# Reading a nanobody interface on a chitobiose-specific EIIB protein

An arginine projected from a helix of the target and lay against tyrosines from the nanobody's CDR3 loop, with acidic residues further along the helix and a strand nearby. The target was the PTS system N,N'-diacetylchitobiose-specific EIIB component.

Target sequence: MKKILLCCSAGMSTSMLVKKMQQAAESKGIECKIDALSVNAFEEAIQEYDVCLLGPQVRFQLEELRKTADEYGKNIAAISPQAYGMMKGDEVLQQALDLIN

Starting nanobody: EVQLVESGGGLVQAGGSLRLSCAASGFPVRKARMGWYRQAPGKQRVVVASISKRGSTNYPDSVKGRFTISRDNAKNTVYLQMNSLKPEDTAVYYCAKISYGQYGYEYHWGQGTQVTVSS

The predicted pose of the binder on its target:
Amino acid sequence: MKKILLCCSAGMSTSMLVKKMQQAAESKGIECKIDALSVNAFEEAIQEYDVCLLGPQVRFQLEELRKTADEYGKNIAAISPQAYGMMKGDEVLQQALDLIN
Amino acid sequence: EVQLVESGGGLVQAGGSLRLSCAASGFPVRKARMGWYRQAPGKQRVVVASISKRGSTNYPDSVKGRFTISRDNAKNTVYLQMNSLKPEDTAVYYCAKISYGQYGYEYHWGQGTQVTVSS
């Protein structure tokens, strides 16, 4: 089972995007776990996940968080503002899947 | 110019060992995240080992305990020691330099070296 972490400034603000990603995964028959957490929880959480995507509000932390992700062999990237704002769950899901080693 | 040249592939019997080498030029391997990937015919290229800039190593379960990635910073070379080889390890093996892109990762690949494990 693939485990996907979304990090943002407030976990509740991404709940719709998570729901749309879950719907896309179900329609494709993909077994995955998708969780949203505060970026402050990243360091403790990342070991439990296969990949992390950052919401646009915390994109400025990407470079620093990549140092930690690299140490665990995990990939991390920012979600484009367009995909996030338009709630493109299938595109964001695919971005996450493409980043899993 | 980033260049990666793999060597050390060949034919080996099941249970055997091989050591692959990846000679890098154009950048210091100590400052890069590096990986070994493999691609069997008709399948996607998948990671089998990675080493971070600080030296932390990671392996998928399929090869953990059998494969070891290492680097020699003085020779600017990355290695993959493969032990207890199985026929399902048969693939073209690629060395990769892993760099950051805007929304993902960018890879520089070597030309690959064939590993064939006979039963």
């Amino acid at each position: 089972m693939k485990k996907i972490l979304l990090c943002c400034s407030a976990g509740m603000s991404t709940s719709m995007l998570v729901k749309k990603m879950q719907q896309a995964a179900e329609s494709k028959g993909i077994e995955c776990k998708i969780d949203a957490l505060s970026v402050n929880a990243f360091e403790e959480a990342i070991q439990e996940y296969d990949v992390c995507l950052l919401g646009p509000q915390v994109r400025f932390q990407l470079e620093e968080l990549r140092k930690t992700a690299d140490e665990y062999g995990k990939n991390i990237a920012a979600i484009s503002p367009q995909a996030y704002g338009m709630m493109k769950g299938d595109e964001v899901l695919q971005q996450a899947l493409d980043l899993i080693n | 110019e980033v260049q990666l040249v793999e060597s050390g592939g060949g034919l080996v019997q099941a249970g055997g060992s091989l050591r692959l080498s990846c000679a890098a030029s154009g950048f210091p391997v100590r400052k890069a995240r590096m990986g070994w990937y493999r691609q069997a015919p008709g399948k996607q290229r998948v990671v089998v080992a990675s080493i971070s800039k600080r030296g932390s190593t990671n392996y998928p379960d399929s090869v953990k305990g059998r494969f070891t990635i290492s680097r020699d910073n003085a020779k600017n070379t990355v290695y993959l020691q493969m032990n207890s080889l199985k026929p399902e390890d048969t693939a073209v093996y690629y060395c990769a330099k892993i760099s950051y892109g805007q929304y993902g990762y960018e890879y520089h690949w070597g030309q690959g070296t064939q590993v064939t494990v006979s039963s």

All structures and outcomes here were computed, and no affinity was measured. Numbering is sequential along each chain, not by an antibody scheme.

The arginine was target R66, met by binder Y100 and Y105. Binder R33 formed a salt bridge with target D70, while CDR2 gathered around target E71. Each mutant was made from, and compared with, the working design, meaning the best binder so far.

## Y103E/Y105P

In the predictions, Y103E/Y105P appeared to compromise binding severely. Binder Y103 had rested against target R59, A78 and S80, and binder Y105 against target R66, N75 and L99. With both rings gone, the mutant could not be placed reliably, and neither edit could be blamed alone.

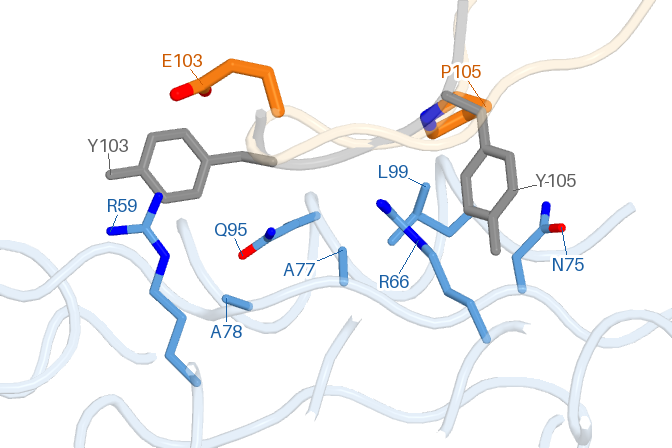
Y103E/Y105P laid onto the earlier pose, with old side chains gray, new ones orange and target residues, including R59, R66 and L99, blue. Here and below, any dashes link polar atoms that lie close in one sampled model; only those that persist from model to model count as bonds in the text.

## Y105E

Carrying Y105E, the binder was predicted to bind far worse than the working design. The tyrosine had also hydrogen-bonded to the backbone of target I76. Glutamate gave no dependable pose, probably because it lacked the ring's reach and packing surface.

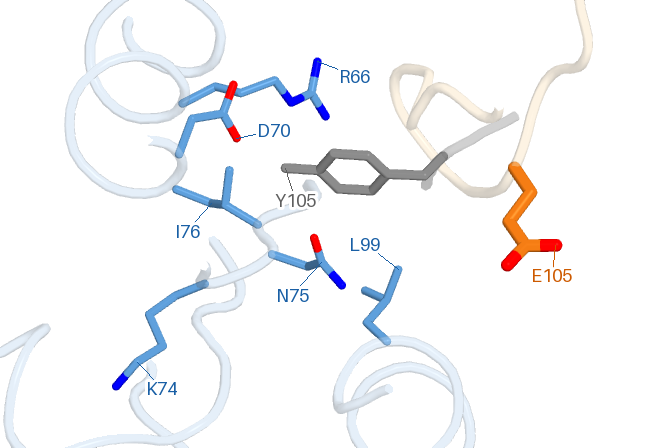
Y105E beside target R66, N75, I76 and L99.

## N58D

The computed effect of N58D on binding was strongly unfavorable. Binder N58, in CDR2, had lain against target Y72 and G73. Aspartate kept the shape but lost the amide's hydrogen-bond donor and added charge near an acidic patch. Either might have mattered, but the pose was uncertain.

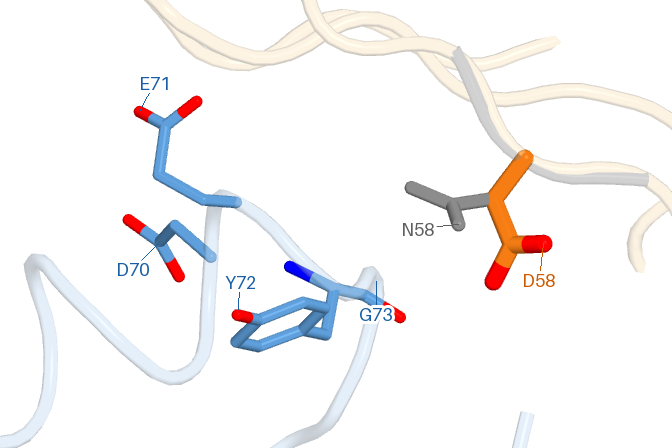
N58D laid onto the earlier pose, near target D70, E71, Y72 and G73.

## Y105P

The binder was changed by Y105P, and a large predicted impairment followed. Proline could replace neither the ring against target R66 and L99 nor the bond to target I76, and it may have distorted the loop. No trustworthy pose emerged.

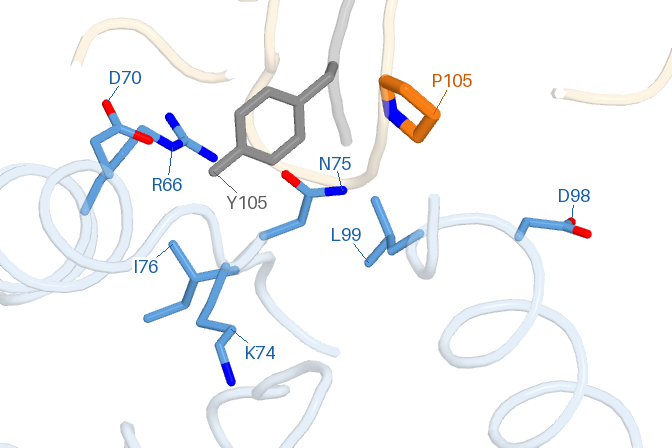
Y105P with target R66, N75, I76 and L99.

## N58I

As modelled, N58I appeared to compromise binding. The fit against target Y72 and G73 gave way to an uncertain pose. Since a nonpolar replacement lost as well, added charge was probably not the only way to upset this position.

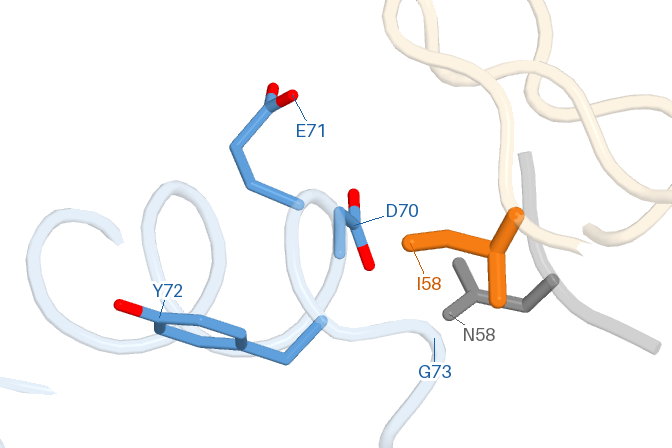
N58I near target E71, Y72 and G73.

## G101P

With G101P, the binder was expected to bind far worse than the working design. Binder G101 had only grazed target R66, so contacts did not explain the loss of a reliable pose. Proline restricts the backbone and removes its amide hydrogen, which may not have suited this part of CDR3.

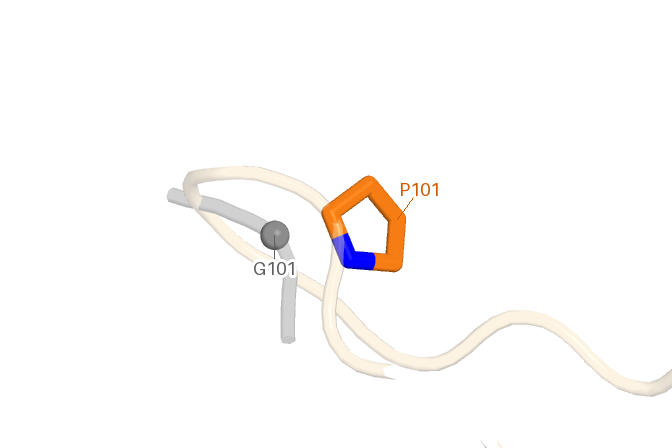
G101P, with no target residue close enough to draw.

## S52R/Y103T

The predicted effect of S52R/Y103T was strongly unfavorable. Binder S52 had hydrogen-bonded to target E71. Arginine offered a complementary charge but much more bulk, while threonine removed the ring at binder position 103. Without a credible pose or single edits, their shares stayed unknown.

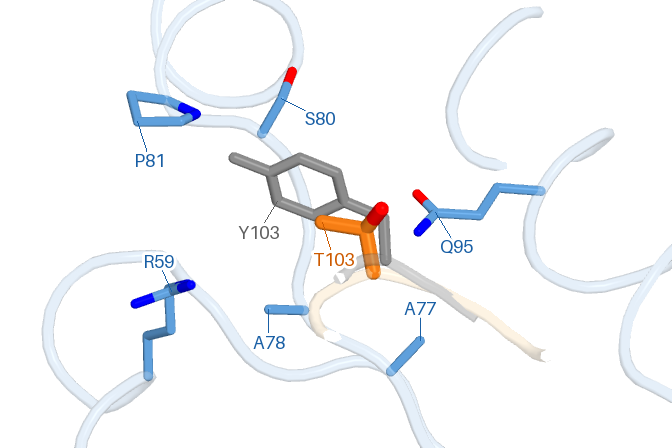
Y103T beside target R59, A78, S80 and Q95.

## Y100E/Q102E

The binder received Y100E/Q102E, and modelled binding fell sharply. Binder Y100 had touched target R66 and hydrogen-bonded to target D70, while binder Q102 only brushed target R59. Placing acids near arginines looked plausible, yet no settled pose resulted. Repulsion from target D70 may have contributed.

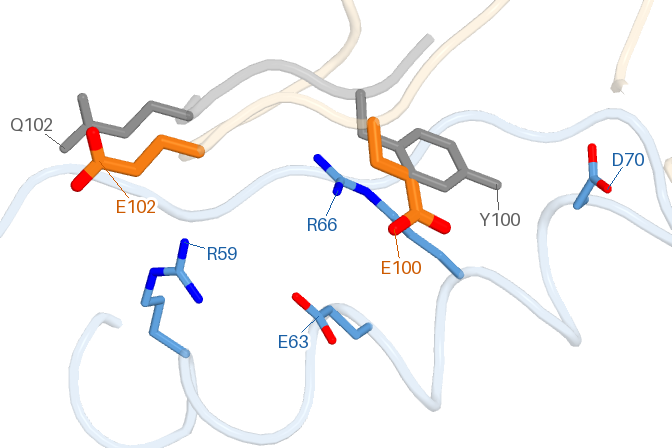
Y100E/Q102E with target R59, E63, R66 and D70.

## N58S/Y103R

By computation, N58S/Y103R appeared to weaken binding greatly. It shortened the side chain facing target Y72 and G73 and put a positive charge near target R59. Either could have hurt, and the mutant's position remained unresolved.

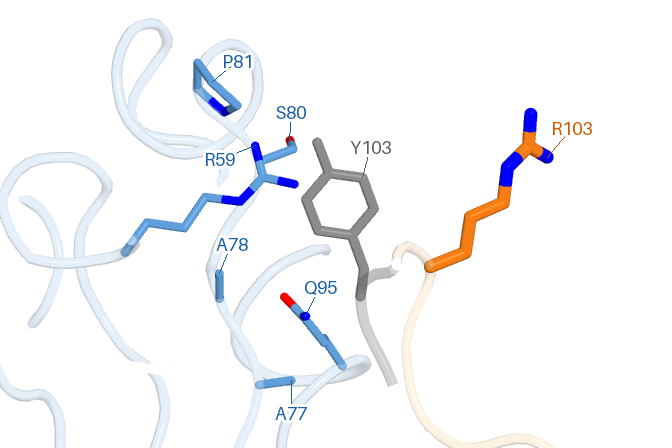
Y103R laid onto the earlier pose, near target R59, A78 and S80.

## Y103S/Y105P

Carrying Y103S/Y105P, the binder was predicted to bind far worse than the working design. The rings that had covered target A78, S80 and L99 were gone, and no firm pose remained. Y105P had been very costly alone, so this said little about serine.

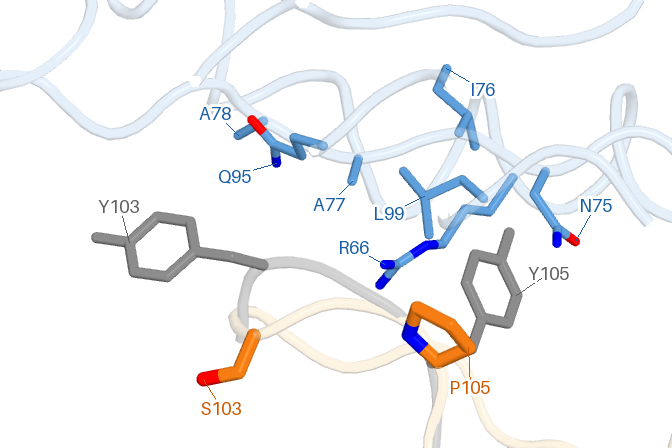
Y103S/Y105P laid onto the earlier pose, near target R66, A78 and L99.

## Y100P

The computed effect of Y100P on binding was favorable. Proline gave up the tyrosine's contacts with target D70 but stayed against target R66, and binder R33 gained a hydrogen bond to the backbone of target G73. Proline may have steadied a useful loop shape, which glutamate would not have done. This mutant became the working design.

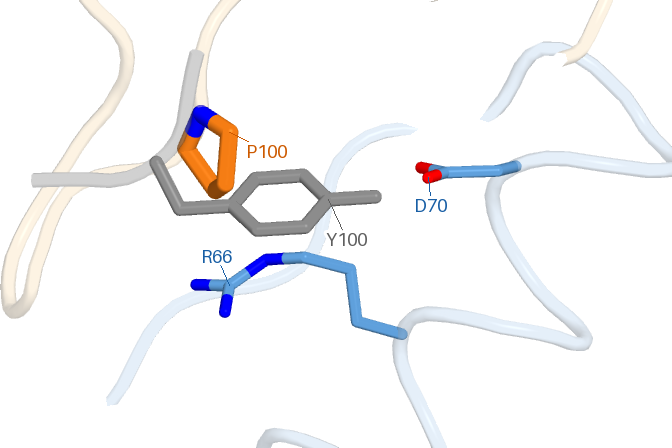
Y100P beside target R66 and D70.

## S52V/G101E

The binder was changed by S52V/G101E, and predicted binding improved. Valine traded the hydrogen bond to target E71 for packing against target D70. Binder E101 kept a backbone hydrogen bond to target R66 that glycine had by then formed.

Elsewhere, binder N58 gained a hydrogen bond to the backbone of target D70, and the backbone of binder G104 gained one to target R66. Binder R33 lost its packing on target D70 and its bond to G73, and binder S56 its packing on target E71. Neither edit could be credited alone, and both were carried forward.

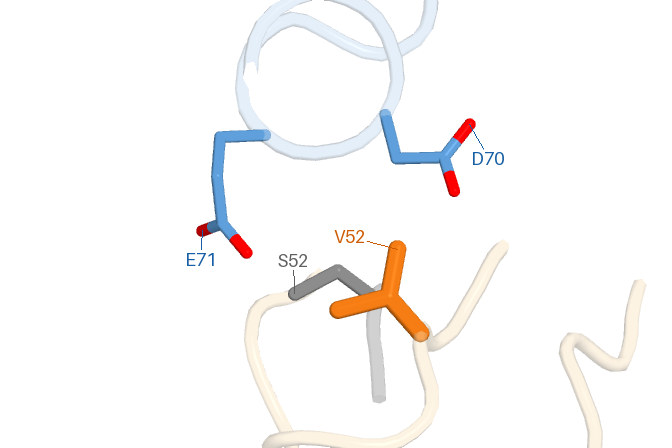
S52V next to target D70 and E71.

## V52S/S99I

In the predictions, V52S/S99I appeared to boost binding greatly. The restored serine regained its hydrogen bond to target E71 while still touching D70. Binder R33 and S56 recovered their packing, though binder N58 lost its bond to target D70. Binder I99 made no lasting target contact, so any contribution was probably indirect, perhaps through supporting CDR3. The edits were not separated, and both entered the working design.

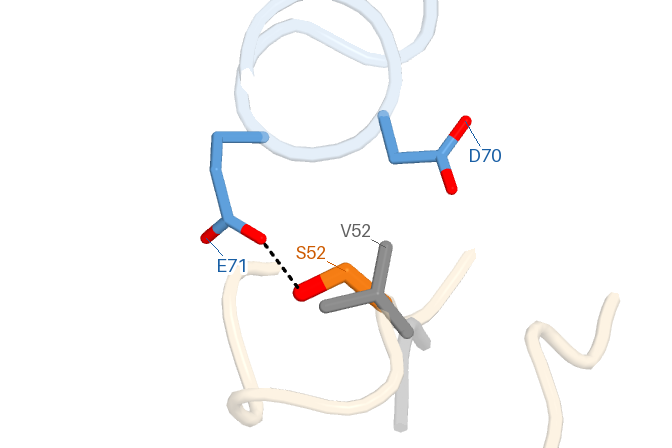
V52S next to target D70 and E71.

## S56R

Carrying S56R, the binder was expected to bind worse than the working design. Arginine still lay against target E71, but it lost serine's hydrogen bond and formed no salt bridge. A short, well-placed hydroxyl apparently suited this acid better than a long, oppositely charged side chain.

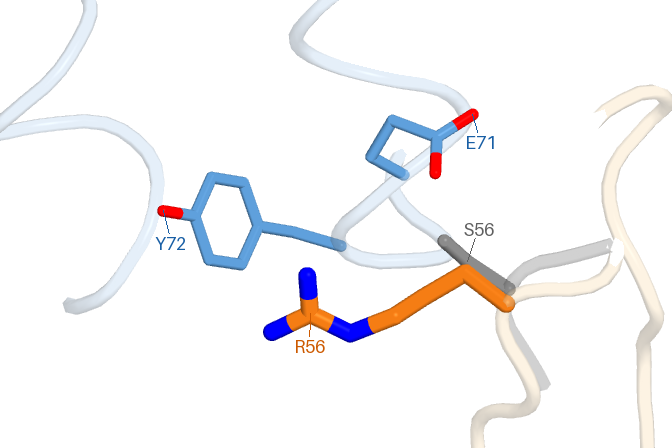
S56R beside target E71 and Y72.

## E101W/Y103L

The modelled effect of E101W/Y103L was strongly unfavorable. In the working design, binder Y103 hydrogen-bonded to target R59 and lay against target A78, I79 and S80. Leucine had no hydroxyl for that bond, and tryptophan added bulk where the binder's backbone met target R66. The pose was too uncertain to say more.

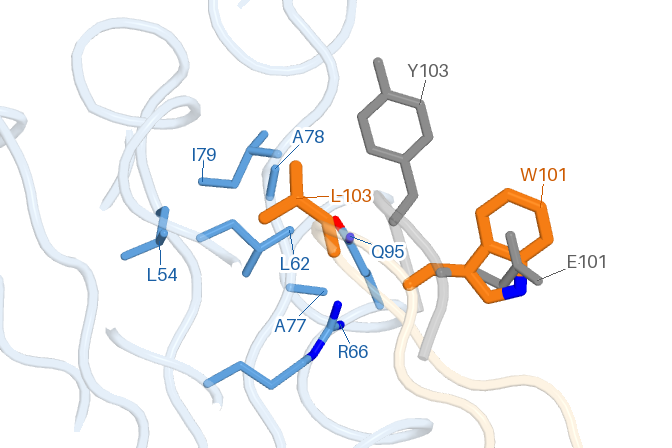
E101W/Y103L laid onto the earlier pose, near target L62, R66, A78 and I79.

## R54H/Y103Q

The binder received R54H/Y103Q, and a large predicted impairment followed. Histidine replaced packing on target E71 with a hydrogen bond, and binder V47 regained contact with target N101. Glutamine kept contact with target S80 and the backbone bond to target Q95, but lost R59, A78 and I79. Those losses plausibly outweighed the gains.

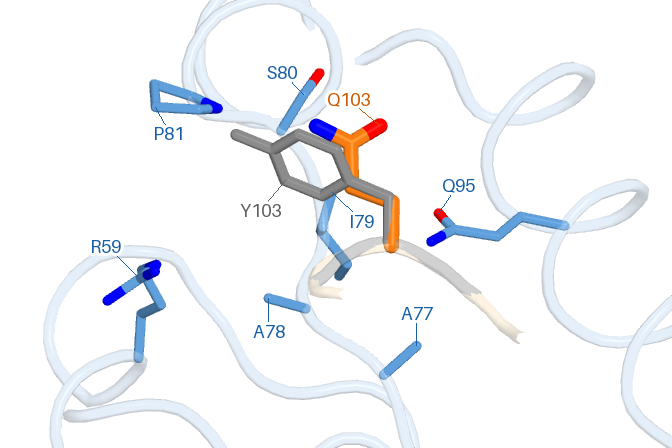
Y103Q among target R59, A78, I79, S80 and Q95.

## Y103S

As modelled, Y103S appeared to compromise binding severely. Only this residue's backbone hydrogen bond to target Q95 survived. Here the position was tested alone, and the result suggested that the ring's packing and the hydroxyl's bond to target R59 supplied much of its value.

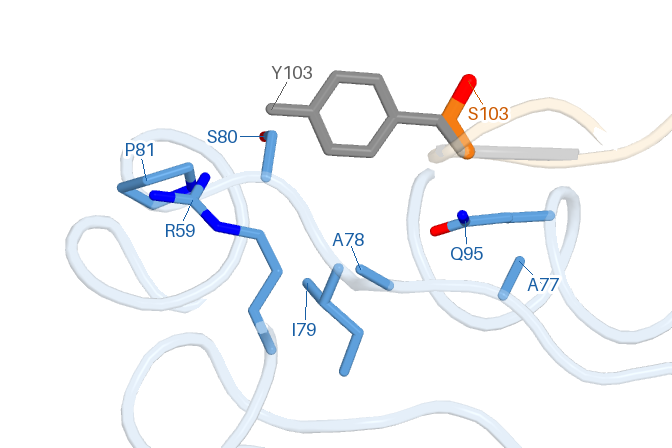
Y103S among target R59, A78, I79, S80 and Q95.

## Y105N

With Y105N, the binder was predicted to bind far worse than the working design. Asparagine hydrogen-bonded to target N75 and touched L99, but lost target R66 and I76. Binder G104 also lost its bond to target R66, and binder R33 its packing on target D70. New contact between binder Q102 and target L62 did not compensate. The tyrosine probably helped organize its neighbors.

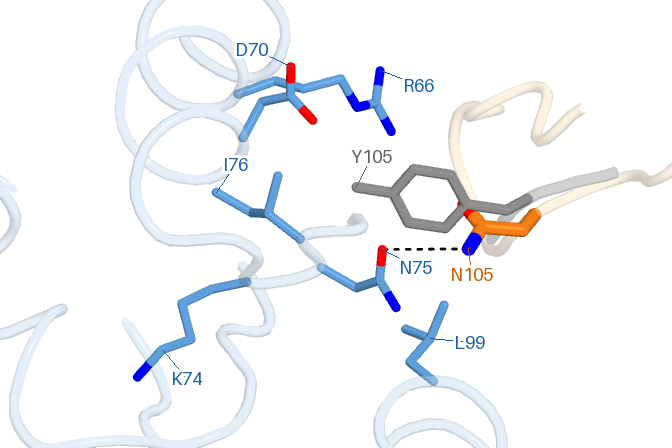
Y105N with target R66, N75, I76 and L99.

## Q102E/Y103I

The computed effect of Q102E/Y103I was unfavorable. Glutamate added a salt bridge to target R59 and kept the backbone pairing with target A78, whereas isoleucine retained only the backbone bond to target Q95. The salt bridge may have softened the loss of tyrosine, though no mutant isolated it.

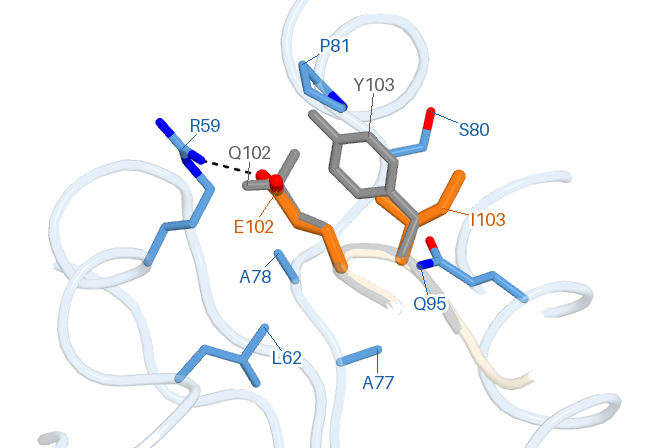
Q102E/Y103I near target R59, L62, A78 and Q95.

## The resulting design and what the target favored

The best design carried S99I/Y100P/G101E, with serine restored at position 52, and was predicted to bind far better than the start, with a confidently modelled interface.

Final nanobody: EVQLVESGGGLVQAGGSLRLSCAASGFPVRKARMGWYRQAPGKQRVVVASISKRGSTNYPDSVKGRFTISRDNAKNTVYLQMNSLKPEDTAVYYCAKIIPEQYGYEYHWGQGTQVTVSS

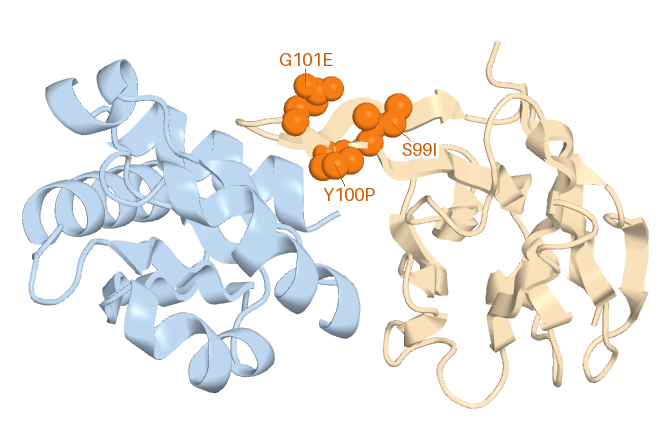
The whole final complex, with the target pale blue, the binder pale orange and the S99I/Y100P/G101E side chains as orange spheres.

The predictions favored tyrosine at binder positions 103 and 105, each combining broad packing with hydrogen bonding. The first served target R59 and A78 to S80, and the second served target R66, N75, I76 and L99. Around them, they favored a CDR3 with proline at 100 and a backbone able to bond to target R66 and A78. Binder I99 and E101 belonged to that loop, though each arrived with another edit.

At target D70 to G73, the preferred arrangement kept binder R33 for the salt bridge, small hydroxyl side chains at binder 52 and 56, and asparagine at 58. The predictions argued against replacing Y103, Y105 or N58 in the binder, putting proline at 101 or 105, and placing arginine at 56 on the strength of charge alone.